# Side-chain requirements of a nanobody modelled against a Myxococcota cytochrome c domain

A proline, the second of a consecutive pair, marked the site examined on a cytochrome c domain-containing protein from Myxococcota. Its largely nonpolar loop followed a helical stretch bearing both acidic and aliphatic side chains. All structures and rankings here were computed, with outcomes reflecting predicted interface scores and no measured affinity.

Target sequence: MPRFPLILLFSFFLGFGGCREKPWPEGPPQSQDEQLAESVWVSRCAECHGRTGRGDGPGAAALKQKPPDFSDPEWQRIEDDDAELEAVILLGGPPLGYSPEMPANPDLAKTPAVGPLLVKKIRSLERK

Starting nanobody: QVQLQESGGGLVQPGGSLRLSCAASGRLSSIYSMSWFRQAPGKEREFVATARRNGDRKFYADSVQGRFTVSRDNAKNTVYLQMNSLKPEDTAVYYCAIVERTPSGTFLFYWGQGTQVTVSS

Backbone model:
């Protein structure tokens, strides 16, 4: 009776039910919007901000001002307006009173969930 | 629907001073920031100064730090740029800009028409 392959498939599904994975940004991205936000973080933001947001990315040394340290709880407390951070990501630094070296990302207007997800990423980097 | 009108530009000798004003009018919700940019002939428009929310945070380009002062009169929806110790390199069209937060939570960005500042002997 060829039940062996079907039993293995059931066991494999149940064994990998995914209950152990944390939601993004602490775990891997699961939705298309989260995948895009992670891609934008890695390919654009981390170059200056660092993958962990300490302002230590490989491009940061070329900047006149060091990027903010997102892991700093004091920075997180002072910069407490998520909508303002979303606007900085979209419009760049100068219109919101931030560094002119923080570039705009106007293409993210076409994917409106990504800005809020990037802010969620920034908030997750706070040192505990 | 939102209009920005700059004033106070002109011709001034090196070392002189000017005060620019920019009044925002029309249908406005909440103004998040008011800023100054400038564009010299043949160059890209560059940031000069900004005053964030109610003027409590101010930022300046390195080239103007210590010489220029930005301020806001929120009752009049007006931003000012006090320019001291002017140099020929400050010659440009100066533009006012604002960031508005609409009631829907969207941010909108507006440019003024510009005012000419010329620093020449």
């Amino acid at each position: 009776m060829p039940r062996f392959p079907l039993i293995l498939l059931f066991s494999f599904f149940l064994g990998f039910g995914g209950c152990r994975e944390k939601p993004w940004p602490e775990g891997p991205p699961q939705s298309q919007d989260e995948q895009l936000a992670e891609s934008v973080w890695v390919s654009r933001c981390a170059e200056c901000h660092g993958r962990t947001g300490r302002g230590d990315g490989p491009g940061a040394a070329a900047l006149k001002q060091k990027p903010p340290d997102f892991s700093d709880p004091e920075w997180q407390r002072i910069e407490d307006d998520d909508a303002e951070l979303e606007a900085v990501i979209l419009l760049g630094g100068p219109p919101l009173g931030y560094s002119p070296e923080m570039p705009a990302n106007p293409d993210l207007a076409k994917t409106p969930a990504v800005g809020p997800l990037l802010v969620k990423k920034i908030r997750s980097l706070e040192r505990k | 629907q939102v209009q920005l009108q700059e004033s106070g530009g002109g011709l001034v000798q090196p070392g002189g001073s000017l005060r620019l004003s920019c009044a925002a009018s029309g249908r406005l919700s909440s103004i998040y920031s008011m800023s100054w940019f400038r564009q010299a002939p043949g160059k890209e428009r560059e940031f000069v100064a900004t005053a964030r929310r109610n003027g409590d945070r101010k930022f300046y380009a390195d080239s103007v730090q210590g010489r220029f002062t930005v301020s806001r009169d929120n009752a009049k929806n007006t931003v000012y740029l006090q320019m001291n110790s002017l140099k020929p390199e400050d010659t440009a069209v100066y533009y006012c800009a604002i960031v508005e937060r609409t009631p829907s939570g969207t941010f909108l960005f507006y440019w003024g028409q510009g005012t000419q500042v010329t620093v020449s002997s």

Residues are numbered sequentially along each chain, without an antibody numbering scheme. Each variant was made from, and compared with, the best design so far, called the reference.

## 1. R53→F

R53, in the binder's CDR2, formed salt bridges with target D81 and E84. Phenylalanine left the score about the same and was not adopted. Its placement was uncertain, so the contacts could not explain this tolerance.

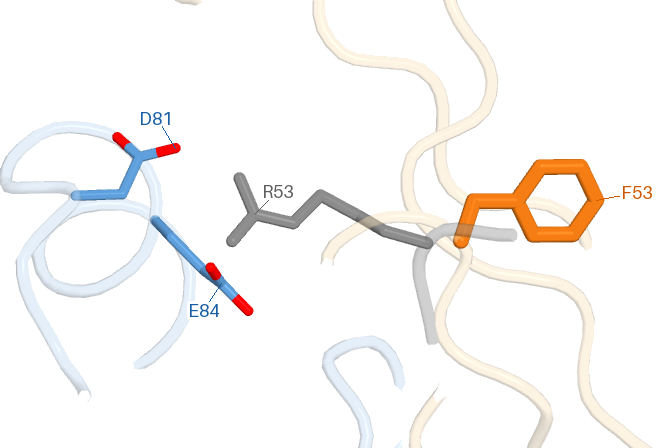
R53→F overlaid on the earlier pose, with the old side chain gray, the new one orange and target D81 and E84 blue. In every panel, a dashed line is a polar contact in that particular model; the text goes by what most predictions agree on, which may be fewer bonds.

## 2. S35→K/V99→I

S35 in CDR1 grazed target P95, against which V99 in CDR3 rested. The double mutation tied with the reference, which stood. In a shifted pose, both new residues met target L96, and K35 paired with target E84. Binder R52 exchanged E84 for target D80 and lost its hydrogen bond to the L96 backbone, so gains and losses may have cancelled.

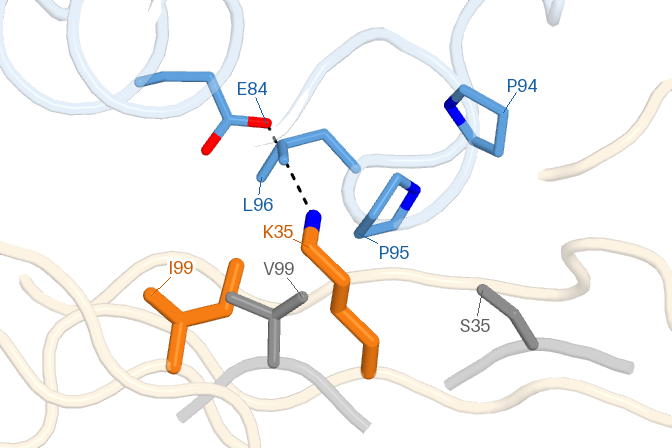
S35→K/V99→I with target E84, P94, P95 and L96.

## 3. F107→H

The CDR3 residue F107 lay against target A83, A87 and L96. Histidine was inferior by the score. No reliable pose emerged, but a smaller, polar ring probably suited this aliphatic patch less well.

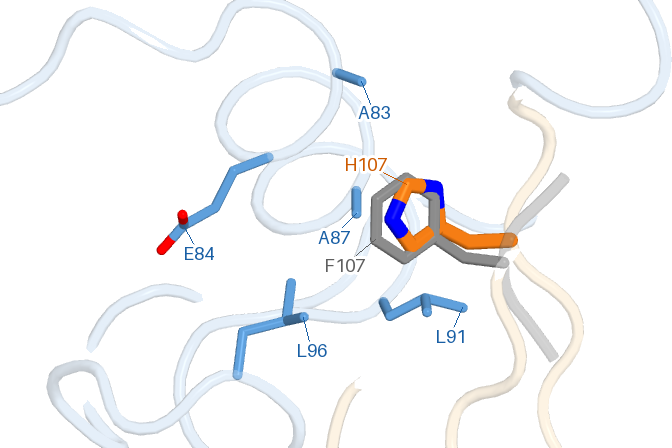
F107→H near target A83, A87 and L96.

## 4. R101→W

R101 in CDR3 made a salt bridge to target D81. The score marked the tryptophan variant as inferior. Its contacts were unresolved, although replacing a positive charge with a bulky neutral ring plausibly sacrificed attraction to the acidic surface.

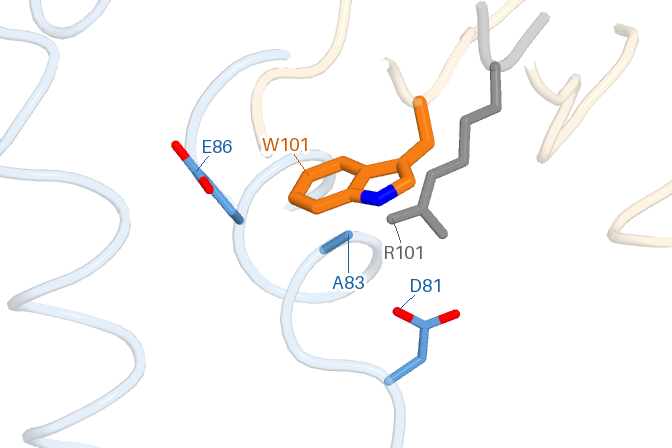
R101→W beside target D81, A83 and E86.

## 5. F107→Y

This mutation added a hydroxyl to the binder ring covering target A83, A87 and L96. It proved inferior by the score and yielded no dependable pose. As with histidine, polarity may have been unwelcome on a surface offering few hydrogen-bond partners.

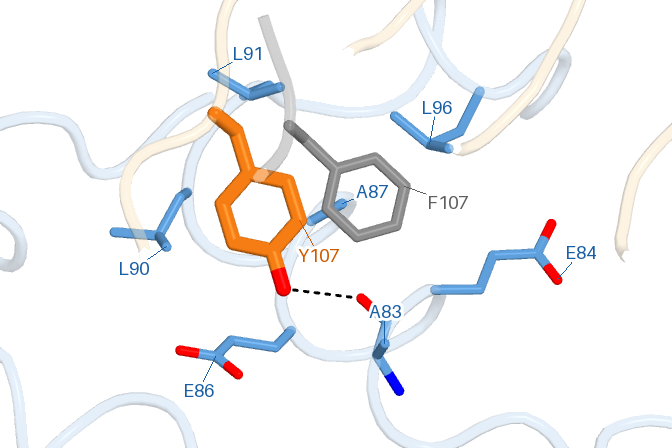
F107→Y among target A83, A87, L90, L91 and L96.

## 6. R57→S

R57 in CDR2 was ion-paired with target E79. Serine scored on a par with it, leaving the reference unchanged. S57 found no lasting partner and the binder shifted: its F37 reached target L91, while its R52 lost bonds to target E84 and L96. These changes possibly offset each other.

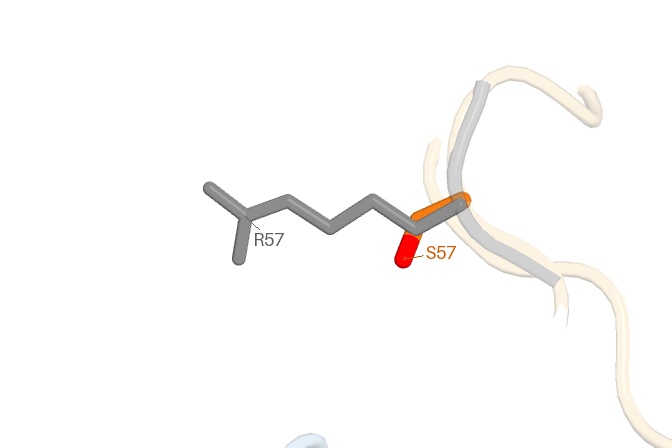
R57→S with the old binder overlaid on the new pose and no target residue near enough to draw.

## 7. V99→E

Glutamate replaced the CDR3 valine that leaned on target P95. By the score, the result was inferior. The complex could not be modelled confidently, but a carboxylate would likely be costly to bury beside a proline, especially near an acidic helix.

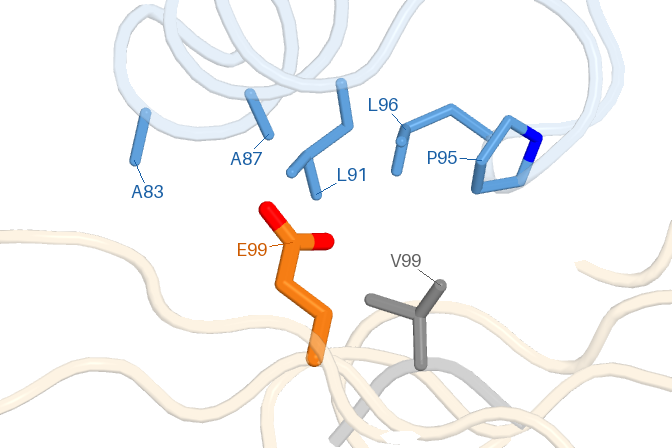
V99→E near target A87, L91, P95 and L96.

## 8. V99→M

Methionine offered a longer, still nonpolar substitute for the same valine against target P95. It too was inferior by the score, with no settled pose. Charge alone therefore seemed insufficient to explain this position, where a long side chain may have lacked room.

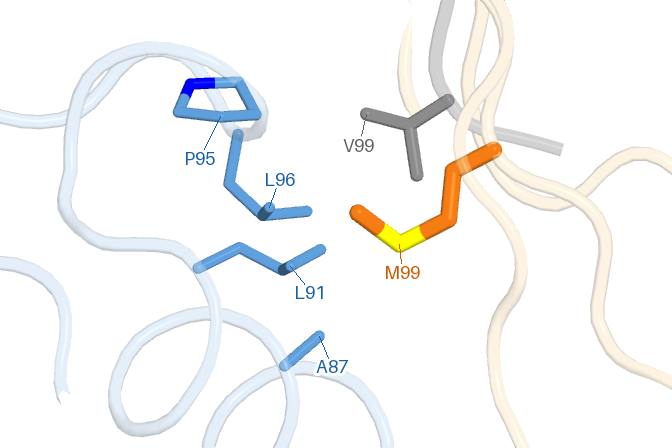
V99→M with target A87, L91, P95 and L96.

## 9. T50→S

T50 in CDR2 only brushed target P94 and G97. Removing its methyl group gave a design far superior by the score, which became the reference. S50 itself held no steady contact, but binder R57 gained a salt bridge to target D80, and binder F107 reached target L91. The benefit was probably indirect, with the smaller residue allowing better seating.

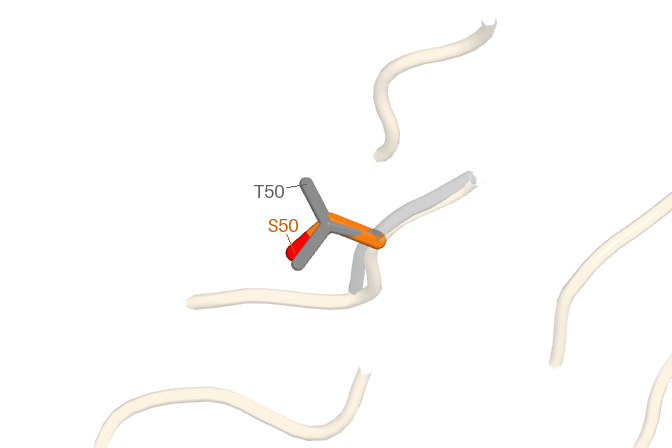
T50→S with the old binder superposed on the new pose and no target residue in drawing range.

## 10. S33→I

In the new reference, S33 of CDR1 made only glancing contact with target L96. Isoleucine was far inferior by the score. No trustworthy pose was obtained, though a larger, branched side chain may have crowded the target loop.

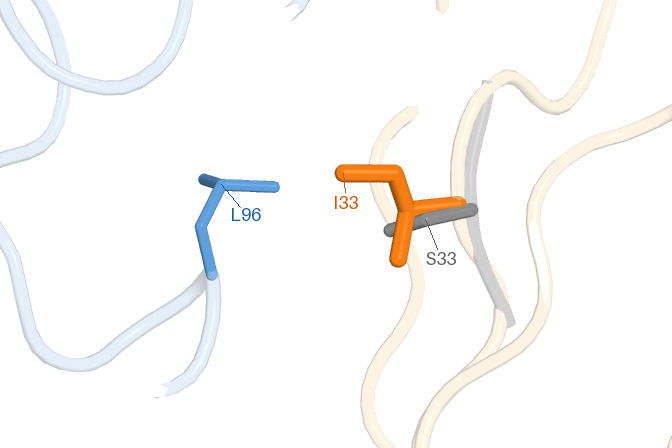
S33→I laid onto the earlier pose beside target L96.

## 11. Y32→L/V99→A

Y32 in CDR1 hydrogen-bonded to target D81 and rested on A83 and E84, while binder V99 now touched target L91. Superior by the score, this pair was carried forward. L32 kept the contacts with A83 and E84, whereas A99 merely skimmed target L91 and L96.

Binder S33 and S35 gained hydrogen bonds to the target P95 backbone, and binder R52 paired with target E79, although the bridge from binder R101 to target E86 was among the losses. Reduced bulk may have let the serines approach the loop, but neither mutation could be credited alone.

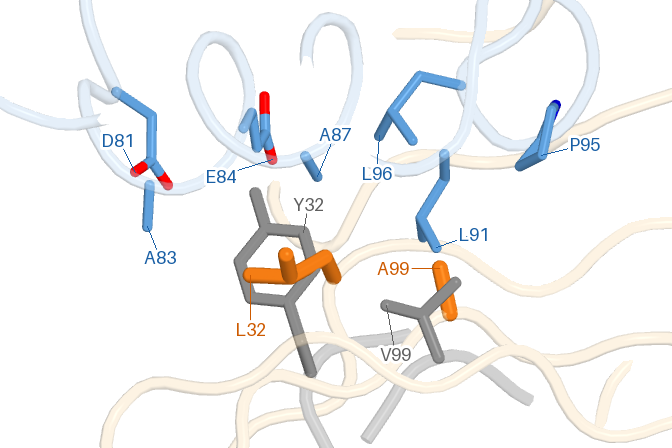
Y32→L/V99→A with target D81, A83, E84, L91, P95 and L96.

## 12. S30→D

S30 in CDR1 had no stable target partner. The score was essentially indifferent to aspartate, which was not retained. D30 also stayed unengaged, and the loss of packing by binder R57 and F59, on target I78 and G97 respectively, apparently cost little.

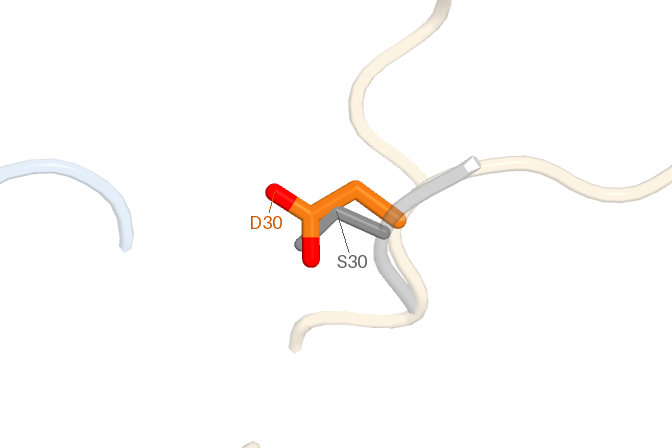
S30→D, with no target residue close enough to show.

## 13. S35→Y

Binder S35 now hydrogen-bonded to the backbone of target P95. With tyrosine there, the design was far inferior by the score and could not be placed reliably. The rigid ring probably could not fit where serine had presented its hydroxyl. Flexible lysine had been tolerated earlier, but alongside another mutation and in a shifted pose.

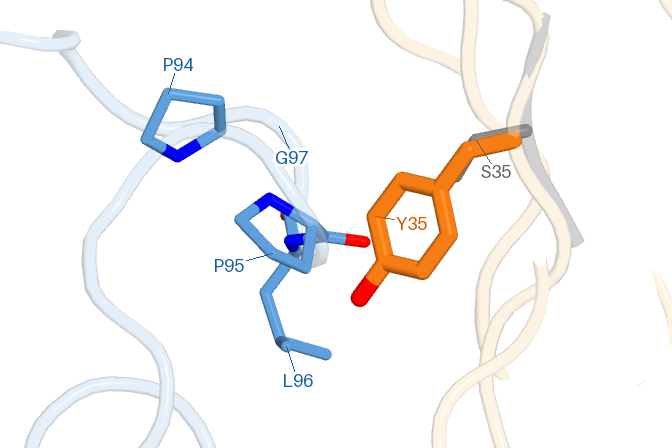
S35→Y overlaid on the earlier pose near target P94, P95, L96 and G97.

## 14. F109→L

F109 in CDR3 contacted target L91 and P95. Leucine was superior by the score and entered the reference. L109 retained only the P95 contact, so the contacts did not explain the gain. An aliphatic side chain may simply have fitted the proline better.

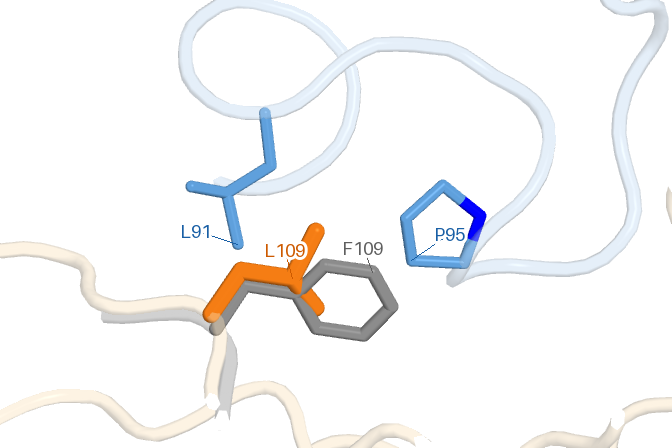
F109→L beside target L91 and P95.

## 15. N54→S

N54 in CDR2 made no persistent contact with the target. Serine produced no appreciable change in the score, and asparagine stayed. S54 was equally unengaged, suggesting a position outside the working interface.

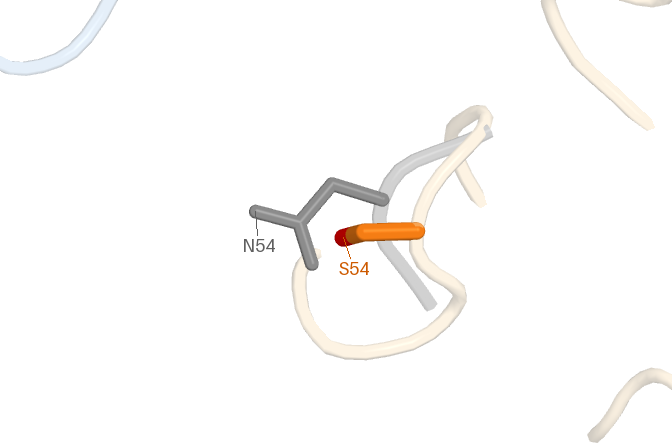
N54→S, with no target residue within drawing distance.

## 16. K58→T

K58, also in CDR2, lacked a regular partner on the target. The threonine variant scored level with the reference and was set aside. T58 gained no contact, and the lost positive charge had presumably contributed little.

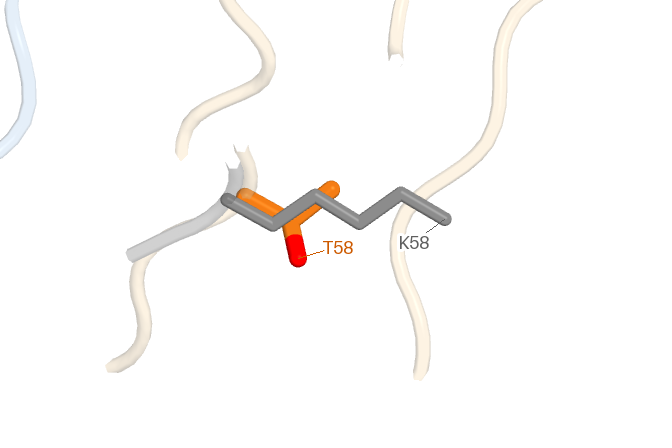
K58→T, too far from target residues for any to be drawn.

## 17. R57→L

Leucine replaced the CDR2 arginine that bridged to target E79. The two designs were comparable by the score, so the reference held. L57 settled against target I78 and binder F59 against target Y98, suggesting that nonpolar packing could compensate for the ion pair.

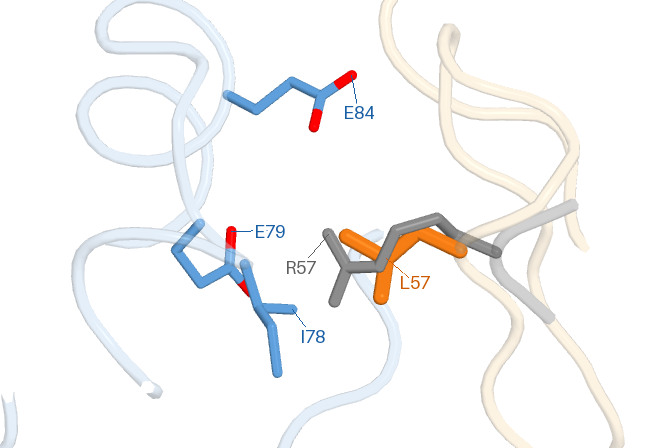
R57→L near target I78, E79 and E84.

## 18. R53→S

Binder R53 retained its salt bridge to target D81. Serine was neither superior nor inferior by the score and was not kept. S53 hydrogen-bonded to target E84 through both backbone and side chain, perhaps making up for the lost charge.

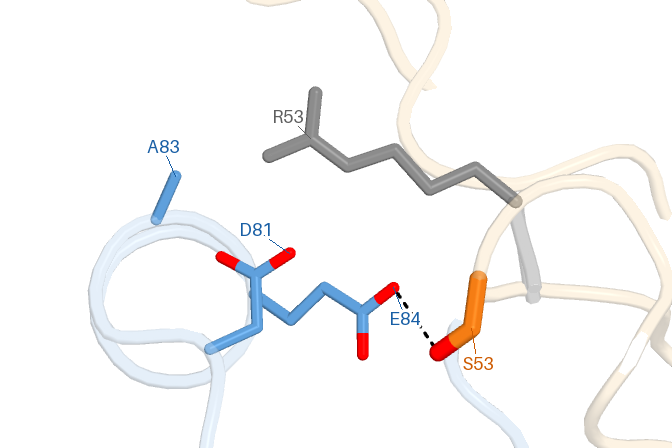
R53→S with target D81, A83 and E84.

## The best design and what the predictions favored

The best design was variant 14, carrying Y32→L/T50→S/V99→A/F109→L. It was far superior to the start by the score, and its interface was predicted with confidence.

Final sequence: QVQLQESGGGLVQPGGSLRLSCAASGRLSSILSMSWFRQAPGKEREFVASARRNGDRKFYADSVQGRFTVSRDNAKNTVYLQMNSLKPEDTAVYYCAIAERTPSGTFLLYWGQGTQVTVSS

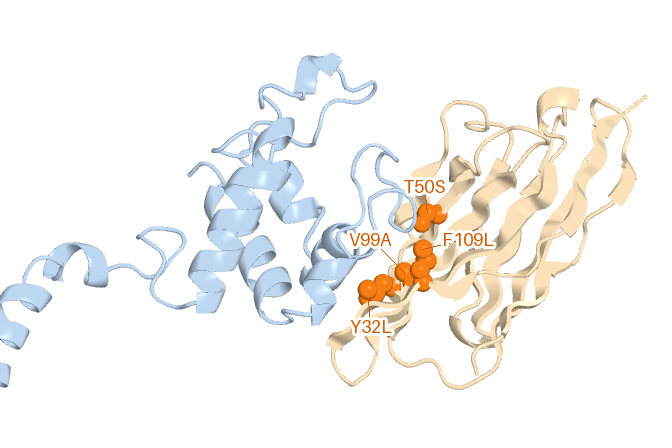
The whole final complex, with the target pale blue, the binder pale orange and side chains differing from the start as orange spheres.

The predictions favored small hydroxyl-bearing residues facing the target's proline loop. In the final model, binder S33, S35 and S50 all hydrogen-bonded to the P95 backbone. Around them, binder F37, F47, F59 and L109 supplied nonpolar cover for target P94, P95 and G97. Along the helix, binder F107 met target E86, A87, L90 and L91, and the compact binder pair L32 and A99 was preferred to its larger predecessors.

The acidic surface was matched by binder R52, which bridged target E79 and E84 but was never mutated. Arginine also outscored tryptophan at binder position 101, whereas R53 and R57 were individually replaceable. The changes to avoid, according to the predictions, were bulky hydrophobic or aromatic residues at binder positions 33 and 35, long side chains at 99 and polar rings at 107.